The binder covers a largely helical face of its target, a PIN domain protein, where nonpolar patches lie among charged side chains and loops. All structures and outcomes here are computed predictions, not measurements.

Target: MNKTKQRAYIDTSVTGGCEDEEFRSWSIQLFEEFRQGLKTAVVSNLTRREIEGAPESVKNILLSIPLTNIENVFLTEEAESLAQNYIDDRAVGARHITDAQHIAIASVERVDVLVSWNFRHIVNIDRIHAFNSVNLKLGYHMLEIRSPREVIHEKEV

Starting minibinder, 84 residues: QRPRITDAQTSEFFMLLRYKYRWKFIGKFGLTPGRYDRLLNSDDLDDLNDPLNPLAEEYYEAVASGFREDKIEAFFERLVEVVQ

Modelled complex:
């Protein structure tokens, strides 16, 4: 198979979803797709910092992905600046700075899709419009933002 | 006559909850990661500078203390009570 793998940025909610009854089956399947190499997991130092104090079961979820299927990215000064623009333009409020930072990293790194369970502040049509309005105003490409349920394969197993 | 908490202070406060205290509080309060996220995303956290918000007192005390852990924990304990 010679297809370019989809680069899927995951936030902390996706990893935590493996341990959450409501989201578990879809999160587990998404991580299986990362393990199989059907998708590249784009994981930021922000996500790694968020799980640093987590139980071993949560840390092992990320460790289970082969290194060839992970792309490590960073909250750079550029991404921090873009995140502040989301706050300044009221795409999200200041208490959601970490959500803004995830969106900014994904935008700067030009991932194929940002994947999250955060329907209130990320996977929400008005929020997606607001983030992408800022992106286009500042010269970034539009970011695809989806839930894990929307990006996993139809034929599970 | 207390000063209003700024956006920068709010951002720092919630970054501490998201990074430094996430797993400690998940463990301490017997939560799932998803429940923790839903608590931090709750509409009950809209407008914490409003003195009528039931979380306003603990929020102010945590920020005014310079983000002391015991004050942040008291805020989070109150948040769990309010959202339930």
């Amino acid at each position: 198979m010679n297809k370019t793998k989809q680069r899927a940025y995951i936030d902390t909610s996706v990893t935590g979803g493996c341990e959450d009854e409501e989201f578990r089956s879809w999160s587990i399947q998404l991580f299986e797709e990362f393990r199989q190499g059907l998708k590249t997991a784009v994981v930021s130092n922000l996500t790694r910092r968020e799980i640093e104090g987590a139980p071993e079961s949560v840390k092992n979820i990320l460790l289970s992905i082969p290194l060839t299927n992970i792309e490590n990215v960073f909250l750079t000064e550029e991404a921090e600046s873009l995140a502040q623009n989301y706050i300044d333009d009221r795409a999200v409020g200041a208490r959601h700075i970490t959500d803004a930072q995830h969106i900014a990293i994904a935008s700067v790194e030009r991932v194929d899709v940002l994947v999250s369970w955060n329907f209130r502040h990320i996977v929400n049509i008005d929020r997606i419009h607001a983030f992408n309005s800022v992106n286009l105003k500042l010269g970034y490409h539009m970011l695809e933002i989806r839930s894990p349920r929307e990006v996993i394969h139809e034929k599970e197993v | 006559q207390r000063p209003r908490i700024t956006d920068a202070q709010t951002s720092e406060f919630f970054m501490l909850l998201r990074y430094k205290y996430r797993w400690k509080f998940i463990g301490k309060f017997g939560l799932t990661p998803g429940r923790y996220d839903r608590l931090l995303n709750s509409d009950d956290l809209d407008d914490l500078n409003d003195p009528l918000n039931p979380l306003a007192e603990e929020y102010y005390e945590a920020v005014a203390s310079g983000f002391r852990e015991d004050k942040i924990e008291a805020f989070f304990e109150r948040l769990v009570e309010v959202v339930q």

The binder's first helix runs from target Arg90 and Ala94, past Ile97 and Leu46, to the stretch from Glu50 to Val58. Its second helix and the following loop meet target Asp20, Arg95, Arg120 and His121.

## Mutant 1: D37T

Would D37T make the complex more or less stable?

Result: Less stable, by prediction, so the starting design stays. Binder Asp37, in helix 2, only grazes target Ser13, and threonine finds no lasting partner. Binder Tyr19 also loses its hydrogen bond to target Gln101, though the local contacts do not explain why.

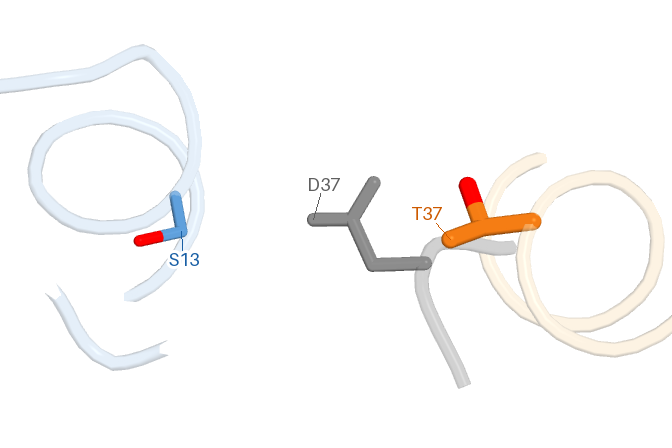
D37T beside target Ser13, with the old side chain gray, the new one orange and the target blue. In every panel, a dashed line is a polar contact in that particular model; some don't hold up in repeat predictions, and the text doesn't count them.

## Mutant 2: T10V

Would you keep T10V or drop it?

Result: Either would do; predicted binding hardly shifts, and Thr10 stays. Both side chains rest against target Ala94 and Arg95 from helix 1. They are similar in shape, so the threonine hydroxyl appears dispensable.

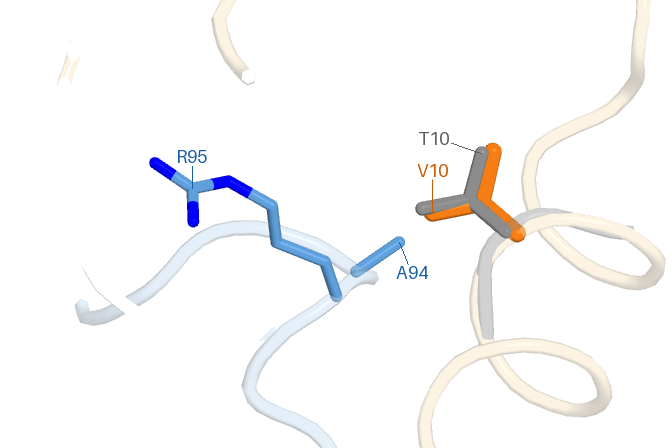
T10V with target Ala94 and Arg95.

## Mutant 3: T10F

How would T10F change the binder's engagement with the target?

Result: It weakens predicted engagement and is dropped. The binder can no longer be placed reliably. The space beside target Ala94 and Arg95 probably fits a small branched residue better than an aromatic ring.

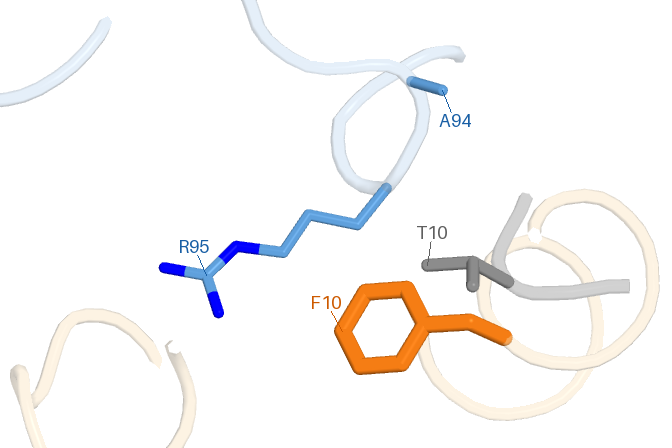
T10F with target Ala94 and Arg95.

## Mutant 4: D7F

What is your verdict on D7F?

Result: Highly detrimental to predicted binding. Binder Asp7, in helix 1, forms a salt bridge with target Arg90 and touches Ala94. The mutant's position is uncertain, but phenylalanine cannot supply that negative charge, a likely reason for the loss.

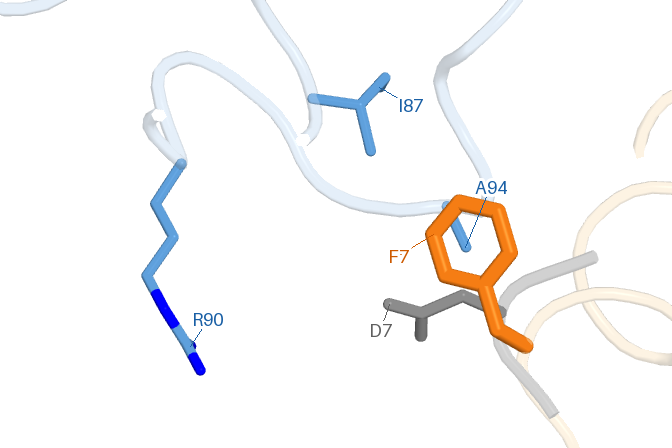
D7F with target Ile87, Arg90 and Ala94.

## Mutant 5: F14W, D37H, N41T, S42W

If F14W, D37H, N41T and S42W go in together, is the complex more or less stable?

Result: Less stable in the model, so the starting design stands. Originally, binder Phe14 lies against target Arg95, the backbone of binder Ser42 hydrogen-bonds to that arginine, and binder Asn41 and Asp37 touch target His121 and, faintly, Ser13. With four mutations and no trustworthy arrangement, we cannot assign blame.

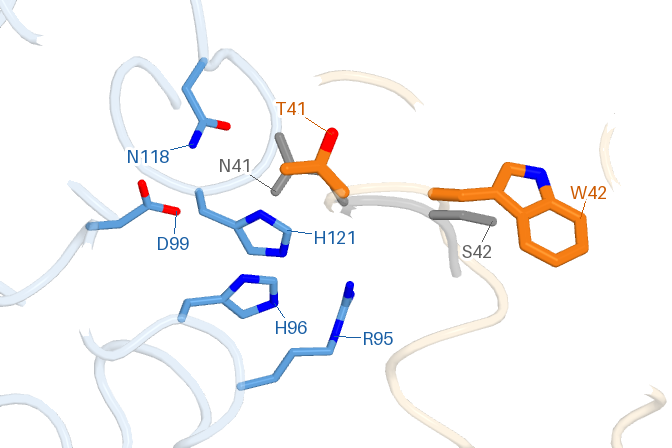
N41T and S42W with target Arg95, His96, Asn118 and His121.

## Mutant 6: R38Q

Should R38Q be kept or dropped?

Result: It makes little difference to predicted binding, and Arg38 stays. Glutamine gives up the salt bridge from helix 2 to target Asp20, and binder Trp23 loses touch with target Ile51. That bridge seems to add little, as is common where water competes for the charges.

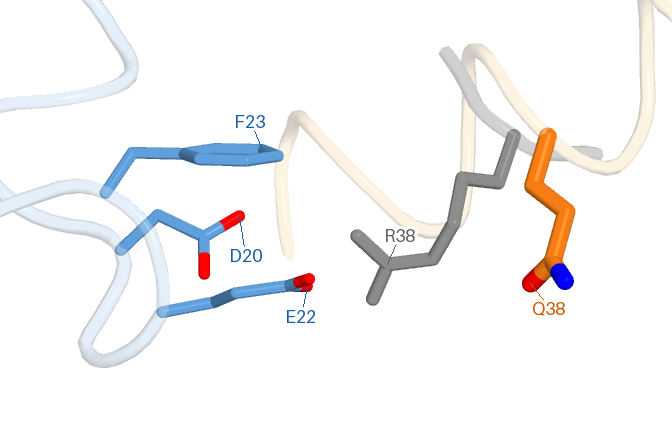
R38Q with target Asp20, Glu22 and Phe23.

## Mutant 7: Y19L

What does Y19L do to engagement?

Result: It greatly strengthens predicted engagement and becomes the best design so far. Binder Tyr19, in helix 1, contacts target Leu46, Arg49, Glu50 and Thr98 and hydrogen-bonds to Gln101. Leucine retains only Leu46, Arg49 and Glu50, while binder Arg18 ends up near the like-charged target Arg95. These contacts do not explain the gain; perhaps a compact aliphatic group fits the target helix more comfortably.

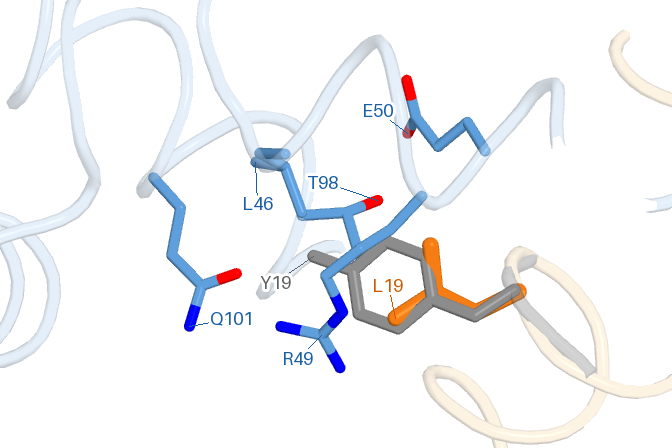
Y19L with target Leu46, Arg49, Glu50, Thr98 and Gln101.

## Mutant 8: S11V, L19P, W23H, N41Q

How do you judge S11V, L19P, W23H and N41Q together?

Result: Severely detrimental, by prediction, and all are discarded. Beforehand, binder Ser11 and Trp23 hydrogen-bond to the target backbone at Ala94 and Glu50 respectively, Leu19 rests on target Leu46, and Asn41 meets target Arg120 and His121. No dependable placement emerges afterward. Proline may disrupt helix 1, but its effect is not isolated.

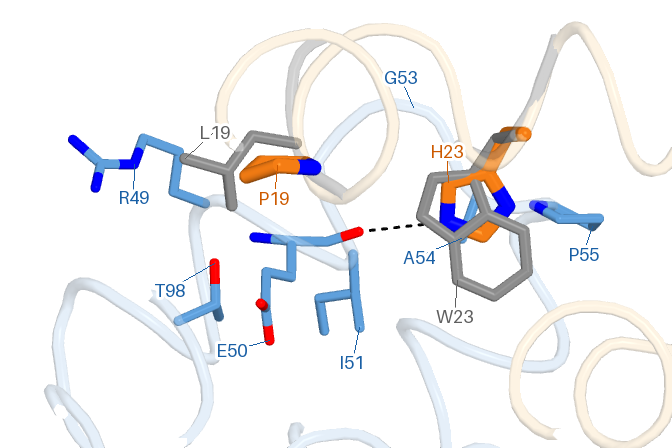
W23H and L19P with target Arg49, Glu50, Ile51 and Pro55.

## Mutant 9: L19K

With L19K, does the complex gain or lose stability?

Result: It is predicted to be far less stable, so Leu19 stays. The new contacts are unresolved. Although target Glu50 might attract lysine, a positive charge probably sits poorly against target Leu46 and Arg49, where leucine offers a nonpolar surface.

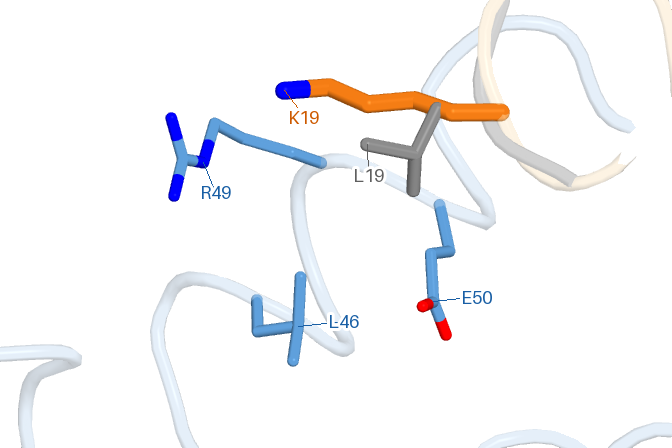
L19K with target Leu46, Arg49 and Glu50.

## Mutant 10: W23I, P33N, G34R, D46Q

Would you keep a mutant carrying W23I, P33N, G34R and D46Q?

Result: Drop it; predicted binding suffers badly. The binder sits differently. Its Ile23 retains target Ile51 and Val58 but loses the Glu50 hydrogen bond and reaches toward Thr12, Thr15 and Gly16. In helix 2, Asn33 picks up target Glu19 and Arg34 finds no steady partner. Binder Gln46 forfeits the loop's salt bridge to target Arg95. Either lost bond could contribute.

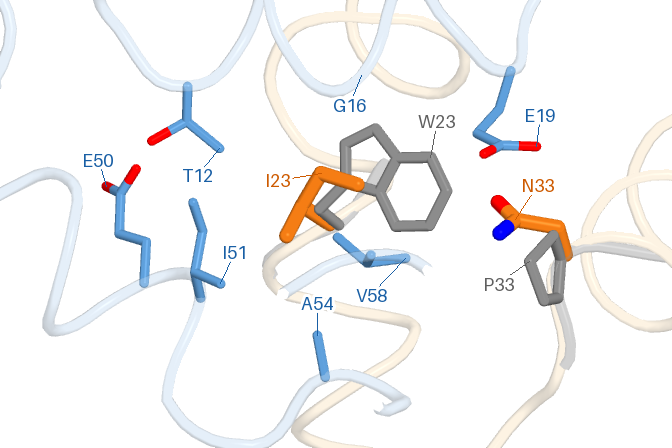
W23I and P33N with target Thr12, Glu19, Ile51 and Val58, the old binder overlaid on the new pose.

## Mutant 11: S11Y, F14D, L19F, D46L

How does engagement respond to S11Y, F14D, L19F and D46L?

Result: It weakens sharply in the model, and none is kept. Binder Tyr11 still touches target Ile97 but loses the Ala94 hydrogen bond, while Phe19 keeps leucine's partners. The salt bridge to target Arg95 passes from binder position 46 to Asp14. Other polar contacts appear, yet helix 1 loses packing against target Ala94 and Ile97, suggesting that added polar bonds need not make up for a poorer fit.

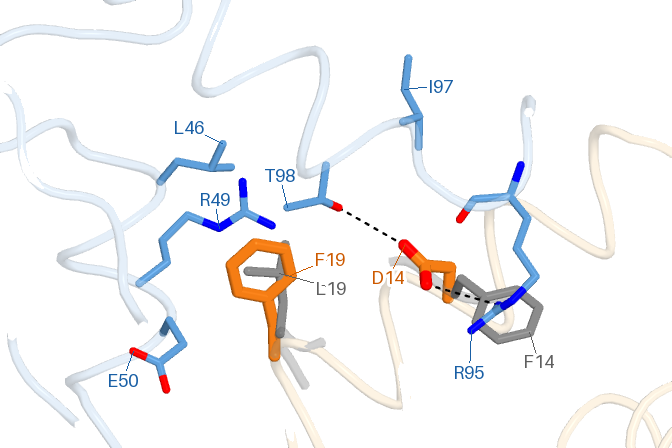
L19F and F14D with target Leu46, Glu50, Arg95 and Thr98.

## Mutant 12: W23L

And the verdict on W23L?

Result: Strongly detrimental to computed binding, so Trp23 stays. From helix 1, tryptophan spreads over target Ile51, Gly53, Ala54, Pro55 and Val58 and hydrogen-bonds to the Glu50 backbone. Leucine reaches only target Glu52 and Gly53. Binder Leu19 gains contact with target Thr98, but that apparently cannot replace the broad ring and its hydrogen-bond donor.

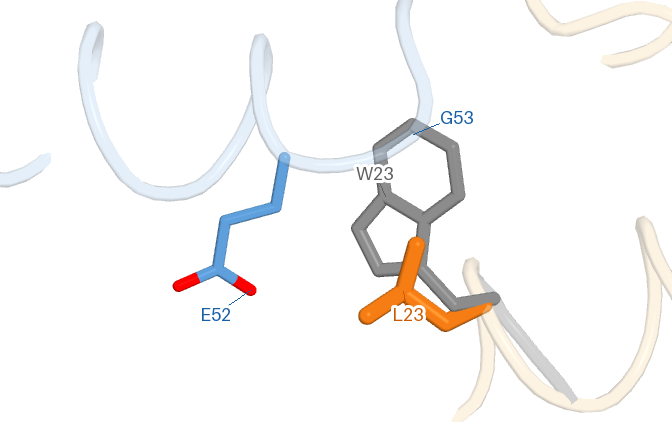
W23L with target Glu52 and Gly53, the old binder overlaid on the new pose.

## Mutant 13: M15Q

Is the complex more or less stable with M15Q?

Result: More stable, by prediction; M15Q joins Y19L in the best design so far. Glutamine preserves methionine's contact from helix 1 to target Ile97 and adds a hydrogen bond to target Gln101. Similar reach with a polar tip plausibly suits this spot. Binder Arg18 also no longer crowds target Arg95.

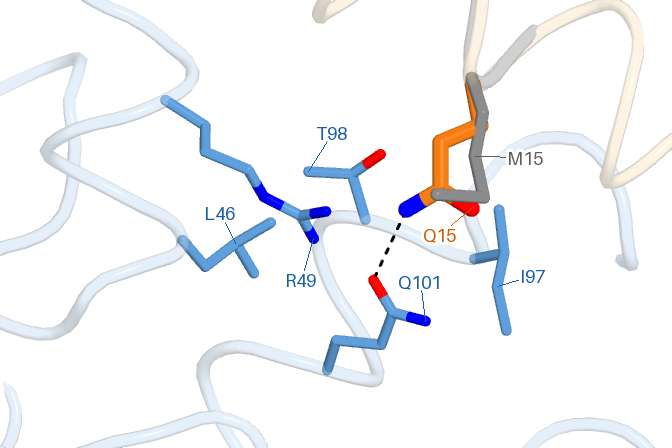
M15Q with target Ile97, Thr98 and Gln101.

## Mutant 14: S11A, L52A, A62G, E77R

Do S11A, L52A, A62G and E77R stay or go?

Result: They stay; predicted binding improves, giving a new best design so far. Only binder Ala11 contacts the target, trading serine's hydrogen bond for packing against target Ala94 while retaining Ile97. Binder Gln15 gains a hydrogen bond to target Thr98, and binder Arg18 a salt bridge to target Asp99. Alanine may help helix 1 settle, but the accompanying mutations, in a loop and helices 3 and 4, could share the credit.

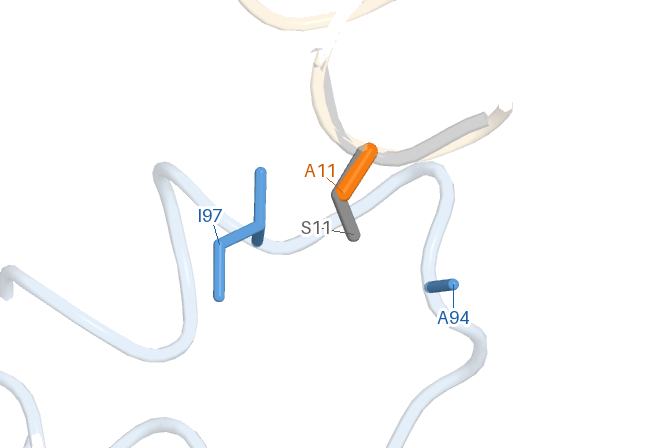
S11A with target Ala94 and Ile97.

## Mutant 15: E61R

How would E61R affect engagement?

Result: Predicted engagement is essentially unchanged, and Glu61 stays. Neither side chain holds a target contact from helix 3, which probably explains why reversing the charge matters so little.

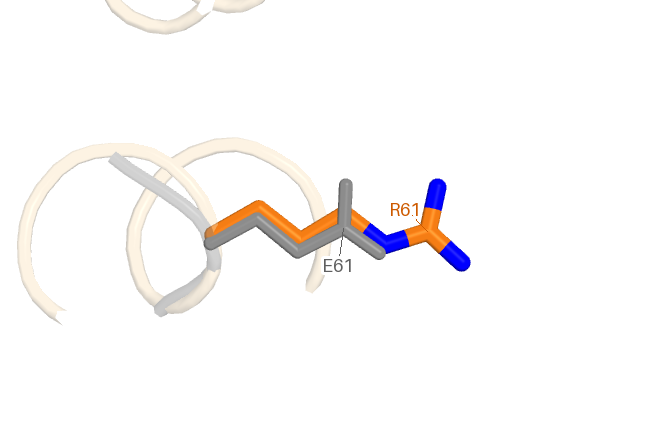
E61R, with no target residue near enough to draw.

## Mutant 16: V83N

What verdict does V83N earn?

Result: Neutral for predicted binding, so Val83 stays. In helix 4, neither valine nor asparagine steadily touches the target.

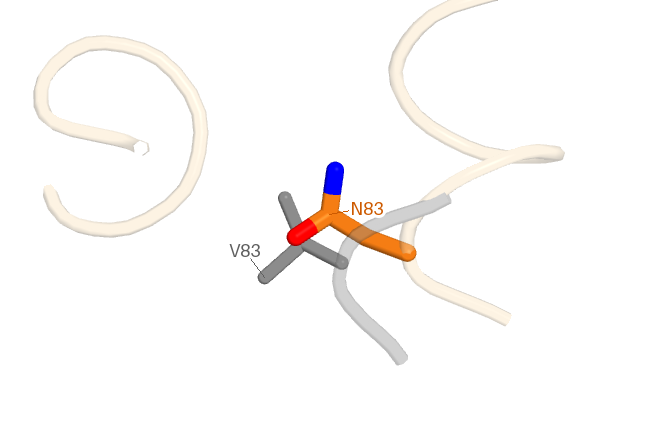
V83N, with no target residue near enough to draw.

## What the target wants

The best design overall carries S11A, M15Q, Y19L, L52A, A62G and E77R. Its interface is confidently modelled, and its predicted binding is far better than the starting design's.

Final sequence: QRPRITDAQTAEFFQLLRLKYRWKFIGKFGLTPGRYDRLLNSDDLDDLNDPANPLAEEYYEGVASGFREDKIEAFFRRLVEVVQ

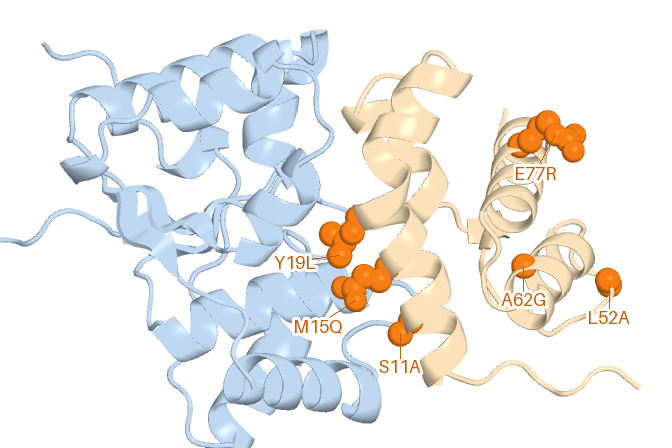
The final complex, with the target pale blue, the binder pale orange and side chains that differ from the start as orange spheres.

The predictions favor an interface carried by binder helix 1. It wants aspartate at 7 facing target Arg90, a small branched residue at 10 against target Ala94 and Arg95, glutamine at 15 reaching target Thr98 and Gln101, leucine at 19 on target Leu46, and tryptophan at 23 over the patch around target Ile51. Alanine at 11 is favored too, as is retaining binder Phe14, Ser42 and Asp46 around target Arg95, though these are tested only in combination.

The predictions argue against phenylalanine at 7 or 10, lysine or tyrosine at 19, a smaller side chain at 23, and threonine at 37. They favor a close fit along helix 1, with polar bonds added where they preserve it.